Q: The target is a bacterial DUF7668 domain-containing protein, with this sequence: MLCDIVRCFVEGDYALSKGVDGVDPVSSEKAQHIRDALEDYGATLVELPETTWETSVAQWTGDFWDVFVDLWTAEEGQSDLVLQGRVTESEDGARFSIHLVYVP

The starting minibinder has this sequence: SPHKKLTPAQRTVIELIKEIIRLSNAARKAPDSIHEIIRTLLEIAKKLADEAGMILTYTYNKKDGLKHPLGTYHRKNQ

Folding the sequences together gives this model.
């Protein structure tokens, strides 16, 4: 799920146009915002390594999980960029919705 | 990108917030004294964030835990 999202970002597909199982659609407005954030940052995004799970966190908010995944770049390794998303549970399982890509 | 690189102080604040998040997750059924410790840590983090040139915004209560600690306001100019 998250690795597939970041793989799409690495390929320049910020709208997840091919679809990612369990992930809500990404609006063109949000895809534009993600693209802008990554371009402004300027480094080369890479696929998520296993070590990102050691530095990433999730927080239960009473209604959903706020998930903060550290992104990685070829130039830096662990970058200052974070992918924030939200996990909601439903009758059919968990759904992930991308909220932001940003530097805290 | 030169403008987006976190300073050592800002990185320290981020790592402190991550540890407070982990503590908050573990404290769901903890005594009130633990939740008061968490509130104190959040106030320290807020002060440290301000000194590092960051804005930390959150809500915290015993029942619902910590909300919006990392994603709310890193951007003053947007």
């Amino acid at each position: 799920m998250l690795c597939d999202i970041v793989r799409c970002f690495v390929e320049g597909d910020y709208a997840l146009s091919k679809g990612v199982d369990g992930v809500d659609p990404v609006s063109s407005e949000k895809a534009q915002h993600i693209r802008d954030a990554l371009e402004d940052y300027g480094a080369t995004l890479v696929e998520l390594p296993e070590t990102t799970w050691e530095t990433s966190v999730a927080q239960w908010t009473g209604d959903f999980w706020d998930v903060f995944v550290d992104l990685w770049t070829a130039e830096e390794g662990q970058s200052d960029l974070v992918l924030q998303g939200r996990v909601t549970e439903s009758e059919d399982g968990a759904r992930f919705s991308i909220h932001l890509v940003y530097v805290p | 990108s030169p403008h987006k690189k976190l300073t050592p102080a800002q990185r320290t604040v981020i790592e402190l917030i991550k540890e407070i998040i982990r503590l908050s997750n573990a404290a769901r059924k903890a005594p009130d004294s633990i939740h008061e410790i968490i509130r104190t840590l959040l106030e320290i983090a807020k002060k440290l964030a301000d000194e590092a040139g960051m804005i930390l915004t959150y809500t915290y209560n015993k029942k619902d835990g910590l909300k919006h600690p990392l994603g709310t306001y890193h951007r003053k100019n947007q």

A: Every structure and outcome here is a computed prediction, and none is a measurement.

Q: What happens when the binder takes the swaps D64Y and K67Q together?

A: Predicted binding is essentially unchanged, so the starting design remains the parent. In a binder loop, Asp64 only grazes the target's Trp60, Thr61 and Gly62, whereas Tyr64 rests against Gly62. On the binder's second strand, Gln67 keeps the lysine's contact with target Thr61 and adds a hydrogen bond to its backbone. These additions bring no net benefit.

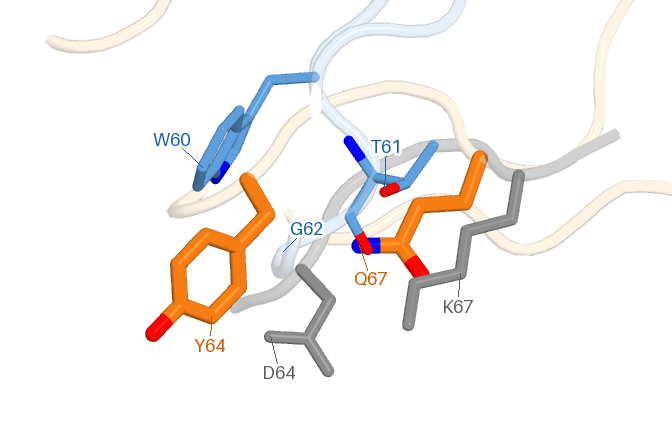
K67Q and D64Y, with old side chains in gray, new ones in orange, and the target's Trp60, Thr61 and Gly62 in blue. The close-ups each come from a single predicted structure, whose polar contacts are dashed; a bond that most other predictions lack is treated as absent in the text.

Q: What about D64T alone?

A: This mutant ranks better and becomes the parent. The small, neutral Thr64 only brushes target Trp60, so its own contacts do not explain the gain. Elsewhere, binder Arg22 gains a hydrogen bond to the backbone of target Ser56, while binder Glu15 comes near the similarly charged target Asp70.

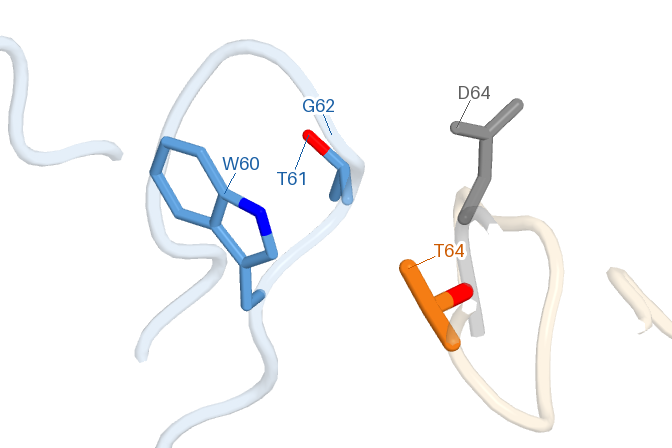
D64T beside the target's Trp60, Thr61 and Gly62.

Q: How does I14Y, in the binder's first helix, fare?

A: Predicted binding is sharply reduced, and Ile14 stays. The isoleucine makes a nonpolar contact with target Pro104, but the mutant cannot be placed reliably on the target. A bulky ring with a polar tip may not fit that space.

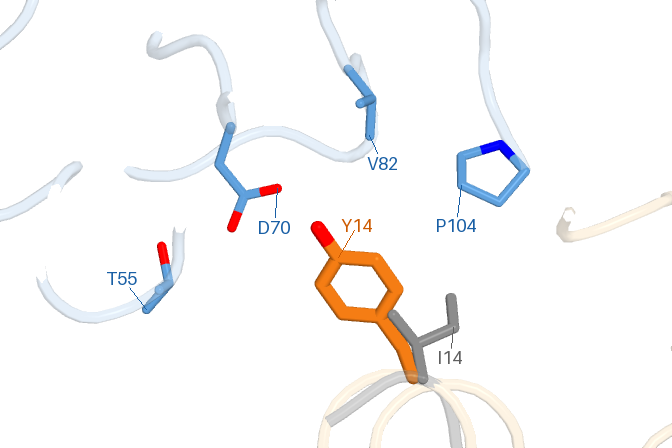
I14Y laid onto the parent's pose, with target Thr55, Asp70, Val82 and Pro104.

Q: And H3I, in the loop at the binder's N-terminus?

A: It ranks far worse and is dropped. His3 lies against the target's Tyr41 and Val103, and with isoleucine no dependable binding arrangement emerges. Hydrophobicity alone seems insufficient here, so the histidine's flat shape or polarity may matter.

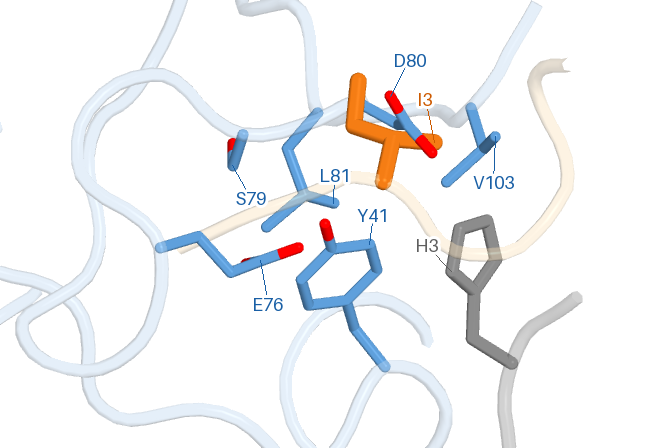
H3I overlaid on the parent's pose, with target residues including Tyr41, Asp80 and Val103.

Q: What does L6G do in the same loop?

A: The modelled interaction gets much weaker, so Leu6 is kept. The leucine sits against target Asp80 and hydrogen-bonds to it through its own backbone, while the mutant's placement is uncertain. Glycine removes the side chain and adds flexibility, which could undermine both contacts.

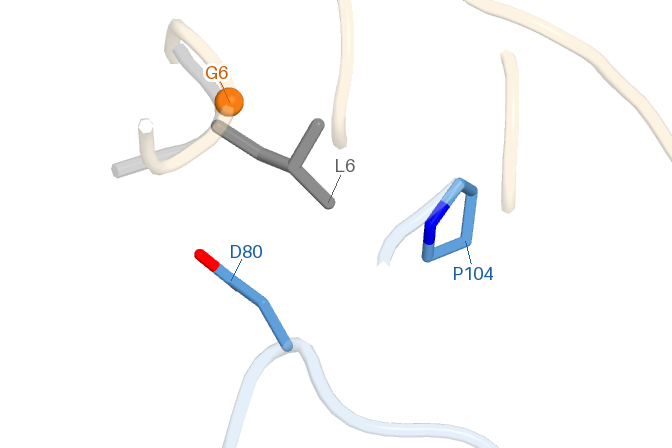
L6G laid onto the parent's pose, near target Asp80 and Pro104.

Q: Suppose H3N is combined with L70N.

A: The pair ranks far worse, and neither is carried forward. In the parent, His3 meets target Tyr41 and Val103, and Leu70 on the second strand meets target Phe68. The mutant has no trustworthy docked structure. Small, polar asparagine plausibly suits these surfaces poorly, though the blame cannot be divided between the swaps.

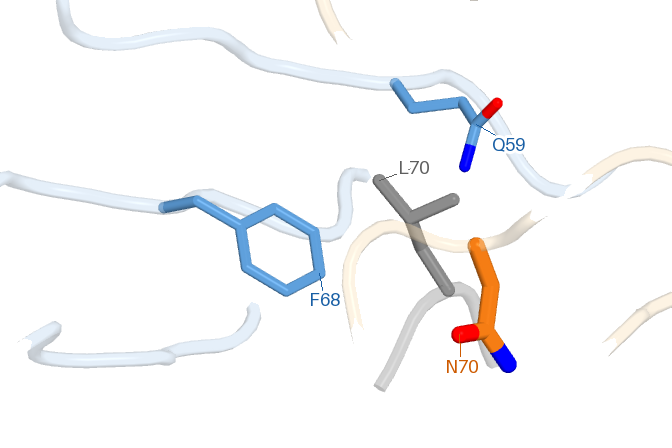
L70N superimposed on the parent's pose, with target Gln59 and Phe68.

Q: What comes of K5H?

A: Predicted binding is greatly reduced, and the parent stands. Lys5, in the binder's N-terminal loop, forms salt bridges with target Glu76 and Asp80. Histidine is shorter and mostly uncharged, so it probably cannot replace them, although the mutant's structure is too uncertain to show this.

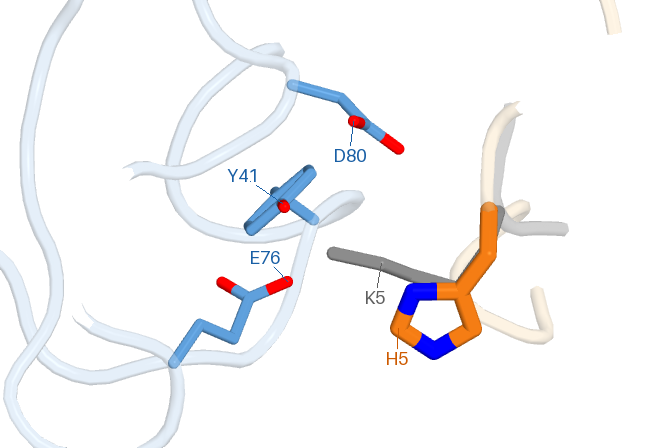
K5H laid onto the parent's pose, with target Tyr41, Glu76 and Asp80.

Q: Back at position 6, how does L6Y compare?

A: It ranks worse, so leucine stays. Tyr6 keeps both contacts with target Asp80, touches Val103 and hydrogen-bonds to the backbone of Pro104. Binder His3 and Lys5 also gain contacts, but binder Ile14 loses its hold on target Pro104. Making room for the ring may cost more than the new contacts return.

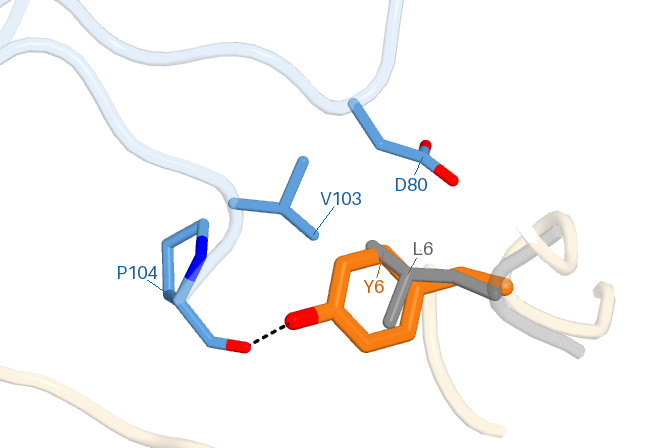
L6Y with the target's Asp80, Val103 and Pro104.

Q: What is the effect of G71I, on the second strand?

A: The modelled interaction gets much stronger, making this the new parent. Gly71 only skims the target's Phe68, Gln84 and Tyr102. With Ile71 the binder shifts, and that residue's backbone hydrogen-bonds to target Gln59. Binder Leu70 now meets target Thr61, binder Lys4 replaces His3 against target Tyr41, and binder Arg22 bonds to the backbone of target Thr55. Binder Lys5 gives up its bridge to target Asp80. A beta-branched residue favors strand geometry far more than glycine does, so the gain may come from a steadier, repositioned strand.

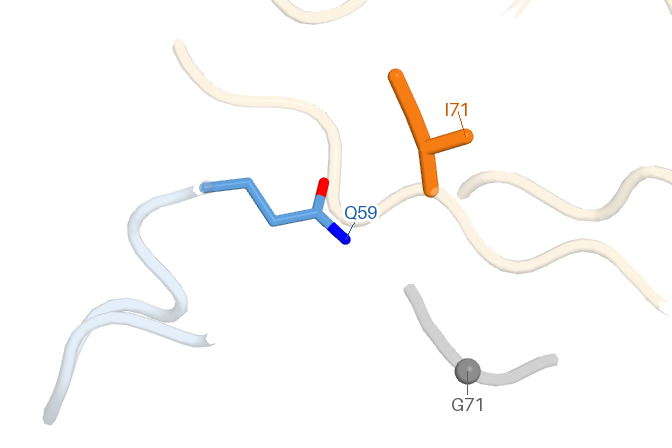
G71I near target Gln59, with the old binder laid onto the new pose.

Q: How do the loop swaps R28M and T64R do together?

A: Predicted binding is improved, and both pass into the parent. Neither old residue has a lasting target contact. Met28 now lies against target Trp60, a natural partner for a flexible nonpolar chain, while Arg64 remains unengaged. Binder His68 also reaches Trp60 and binder Asn25 meets target Trp65, though binder Lys4 leaves target Tyr41. Better coverage of the tryptophans may explain the gain, but neither swap can be credited alone.

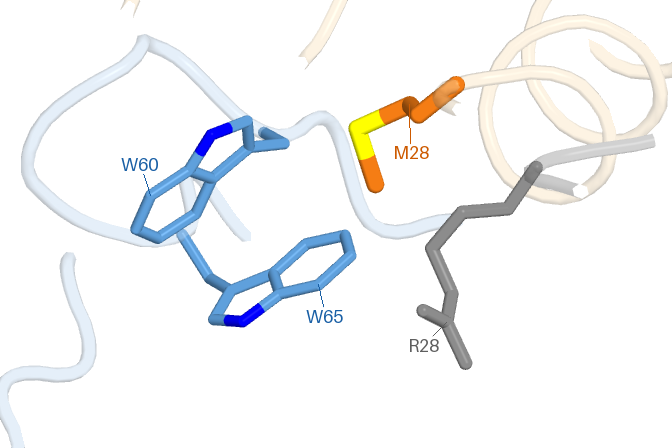
R28M beside the target's Trp60 and Trp65.

Q: What about H68F, on the second strand?

A: The mutant ranks better and takes over as parent. His68 touches target Trp60 and Thr61 and hydrogen-bonds to the Trp60 backbone. Phe68 loses that bond but spreads across Trp60, Thr61 and Gly62, suggesting that nonpolar coverage is worth more at this spot.

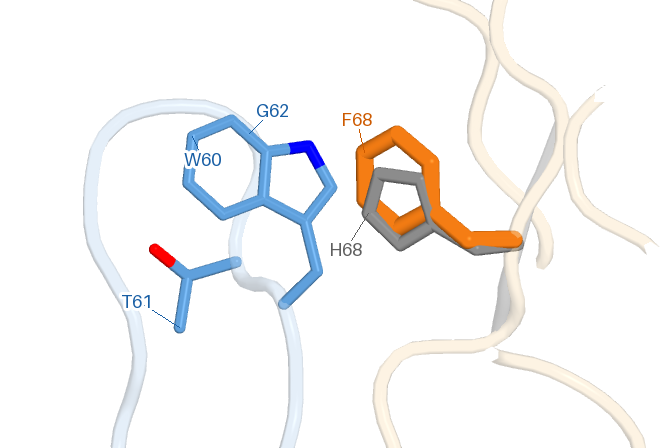
H68F with target Trp60, Thr61 and Gly62.

Q: And R64K?

A: Predicted binding stays about level, and the parent keeps Arg64. The arginine makes only glancing contact with target Gly62 and Asp63, and the lysine makes none that persists. Exchanging positive side chains at this fringe seems to matter little.

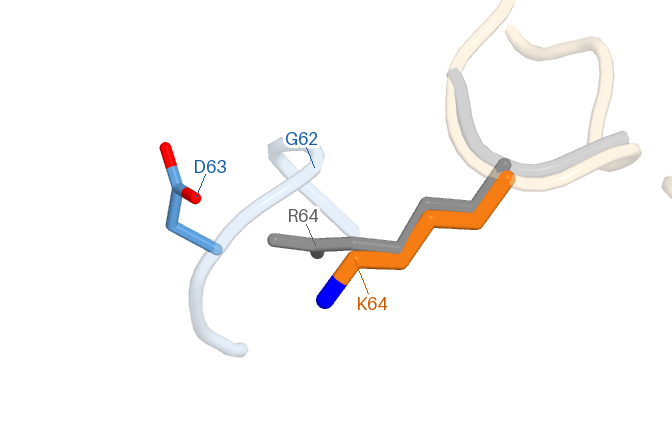
R64K near the target's Gly62 and Asp63.

Q: What follows from pairing N25W with L70T?

A: The modelled interaction becomes far weaker, and both are discarded. Asn25, in the first helix, hydrogen-bonds to the backbone of target Ala58 and touches Trp65. Trp25 contacts target Trp60 and Trp65 but lacks that bond, and binder Met28 loses Trp60. Meanwhile, the shorter Thr70 scarcely reaches target Thr61, where Leu70 rests. Either swap could be responsible.

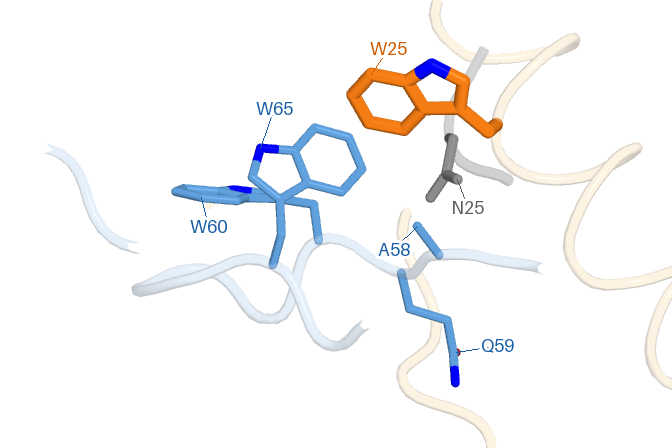
N25W with target Ala58, Gln59, Trp60 and Trp65.

Q: How about P69W and L70I, neighbors on the second strand?

A: They rank far worse, leaving the parent in place. Pro69 lightly touches target Gln59 and Trp60, and Leu70 leans on target Thr61, but the mutant finds no convincing fit. Losing proline's rigidity, adding bulk or changing the branching at position 70 might each disturb the strand.

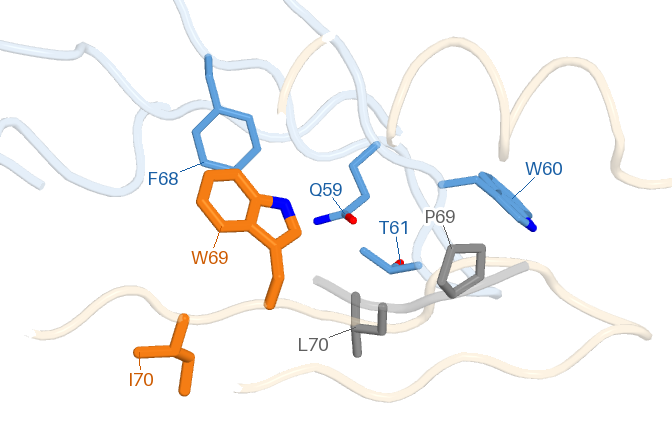
L70I and P69W overlaid on the parent's pose, with target Gln59, Trp60, Thr61 and Phe68.

Q: What does K18M do in the first helix?

A: Predicted binding is steeply reduced, so Lys18 remains. The lysine runs along target Thr55 and Val57, hydrogen-bonds to the Thr55 backbone and forms a salt bridge with Asp70. The mutant's contacts cannot be read reliably. Methionine resembles lysine's nonpolar stem but lacks its charged tip, which is probably the important loss.

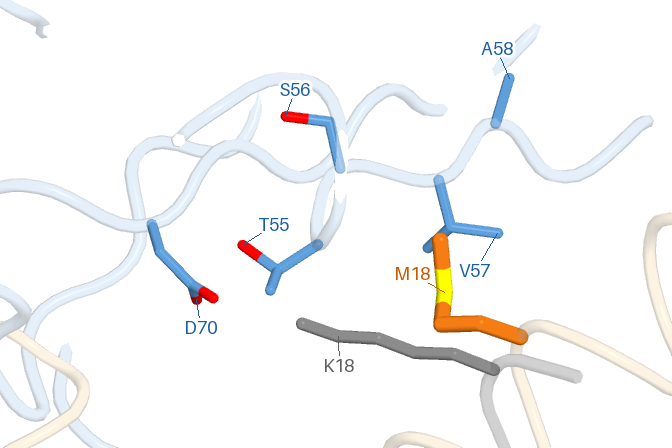
K18M laid onto the parent's pose, with target residues including Thr55, Val57 and Asp70.

Q: And P69Y by itself?

A: This mutant ranks far worse and is set aside. Pro69 has only faint contact with target Gln59 and Trp60, yet with tyrosine there is no well-defined complex. The proline may matter mainly for shaping the binder's backbone.

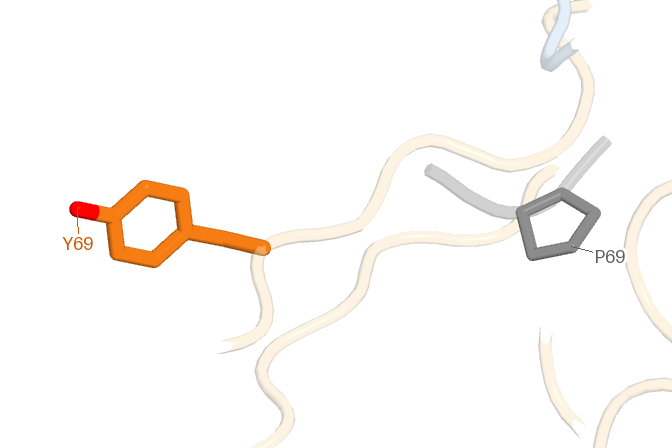
P69Y laid onto the parent's pose, with no target residue close enough to draw.

Q: What happens with N25Y plus I71V?

A: The modelled interaction gets much weaker, and neither swap is kept. Val71 preserves the isoleucine's backbone bond to target Gln59. Tyr25 contacts target Gln59, Trp60 and Trp65, trading the asparagine's bond to the Ala58 backbone for one to the Trp60 backbone. However, binder Lys18, Ile21 and Met28 lose their packing against target Thr55, Val57 and Trp60, respectively. As in the N25W mutant, a large ring may crowd out its neighbors, though neither mutant isolates position 25.

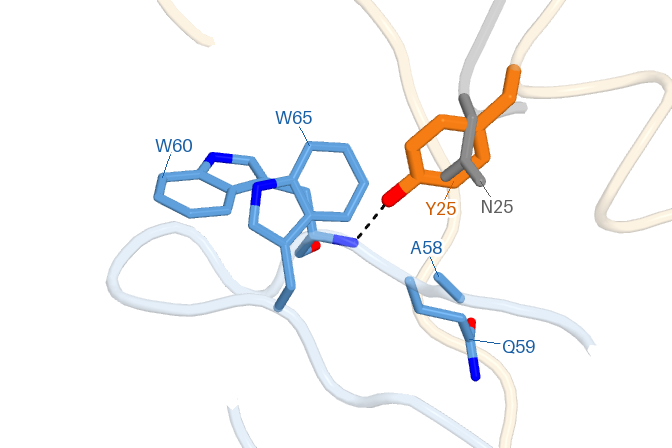
N25Y beside target Ala58, Gln59, Trp60 and Trp65.

Q: What if M28R is made along with K63M?

A: Predicted binding is about the same, so the parent is retained. Arg28 covers target Trp60 and Trp65 as Met28 does, suggesting that either long side chain can serve. On the binder's first strand, Met63 keeps the lysine's contact with target Gly62 but loses its salt bridge to Asp63. Binder Arg64 picks up that bridge, perhaps compensating.

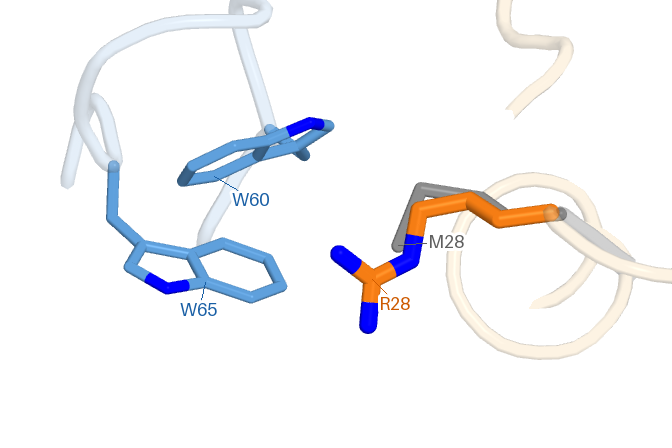
M28R with the target's Trp60 and Trp65.

Q: How does K5N fare?

A: It ranks far worse, and Lys5 stays. In this parent the lysine forms a salt bridge with target Glu76, while the asparagine mutant has no reliable position on the target. As with K5H, losing a long, positive side chain is the likely cause.

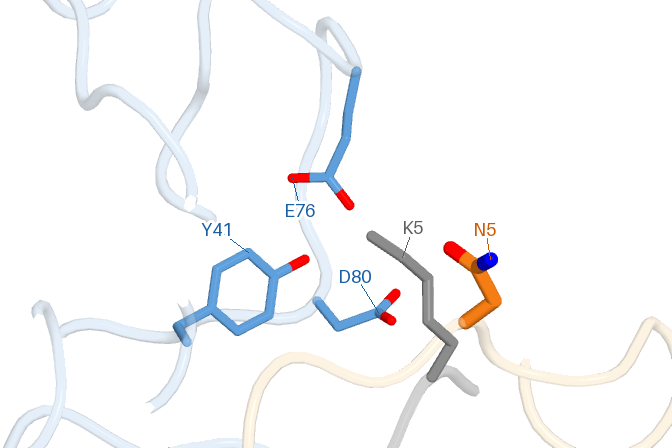
K5N superimposed on the parent's pose, with target Tyr41, Glu76 and Asp80.

Q: Which design is best overall?

A: The parent carrying R28M, D64R (by way of threonine), H68F and G71I ranks far better than the start, and its interface is predicted with confidence.

Its sequence is: SPHKKLTPAQRTVIELIKEIIRLSNAAMKAPDSIHEIIRTLLEIAKKLADEAGMILTYTYNKKRGLKFPLITYHRKNQ

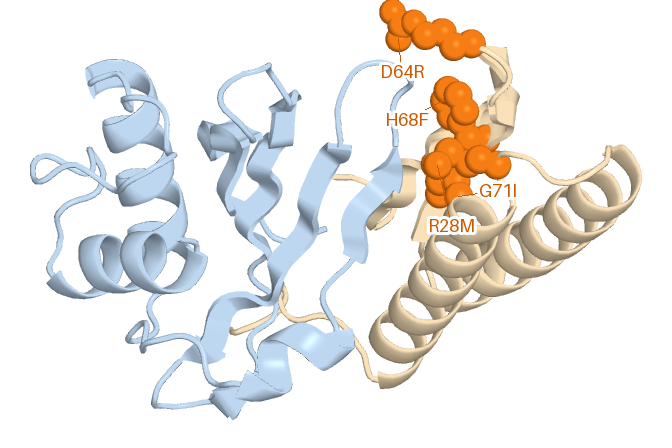
The whole final complex, with the target pale blue, the binder pale orange and the side chains that differ from the start as orange spheres.

Q: What does this target want from a binder?

A: The predictions favor long, positive side chains facing the target's acidic residues: binder Lys5 at Glu76 and Lys18 at Asp70. Binder Arg11 similarly pairs with target Asp80, though no swap tests it. They also favor medium-sized aliphatic residues, Leu6 and Ile14, against the target's Val103 and Pro104.

Along the target's stretch from Ala58 to Trp65, the preferred binder has a compact Asn25 bonding to the backbone, a long side chain at 28 across the tryptophans, Phe68 over Trp60 to Gly62, and Leu70 at Thr61. The shape of the binder's second strand appears to matter too, with Pro69 retained and isoleucine replacing glycine at 71, whose backbone bonds to target Gln59. Binder position 64 is comparatively tolerant.

The predictions disfavor removing the charge at binder positions 5 or 18, placing isoleucine at 3 or glycine at 6, and introducing tyrosine at 6, 14 or 69. Large rings at 25 and small polar residues at 70 also look unfavorable, although that evidence comes only from paired swaps.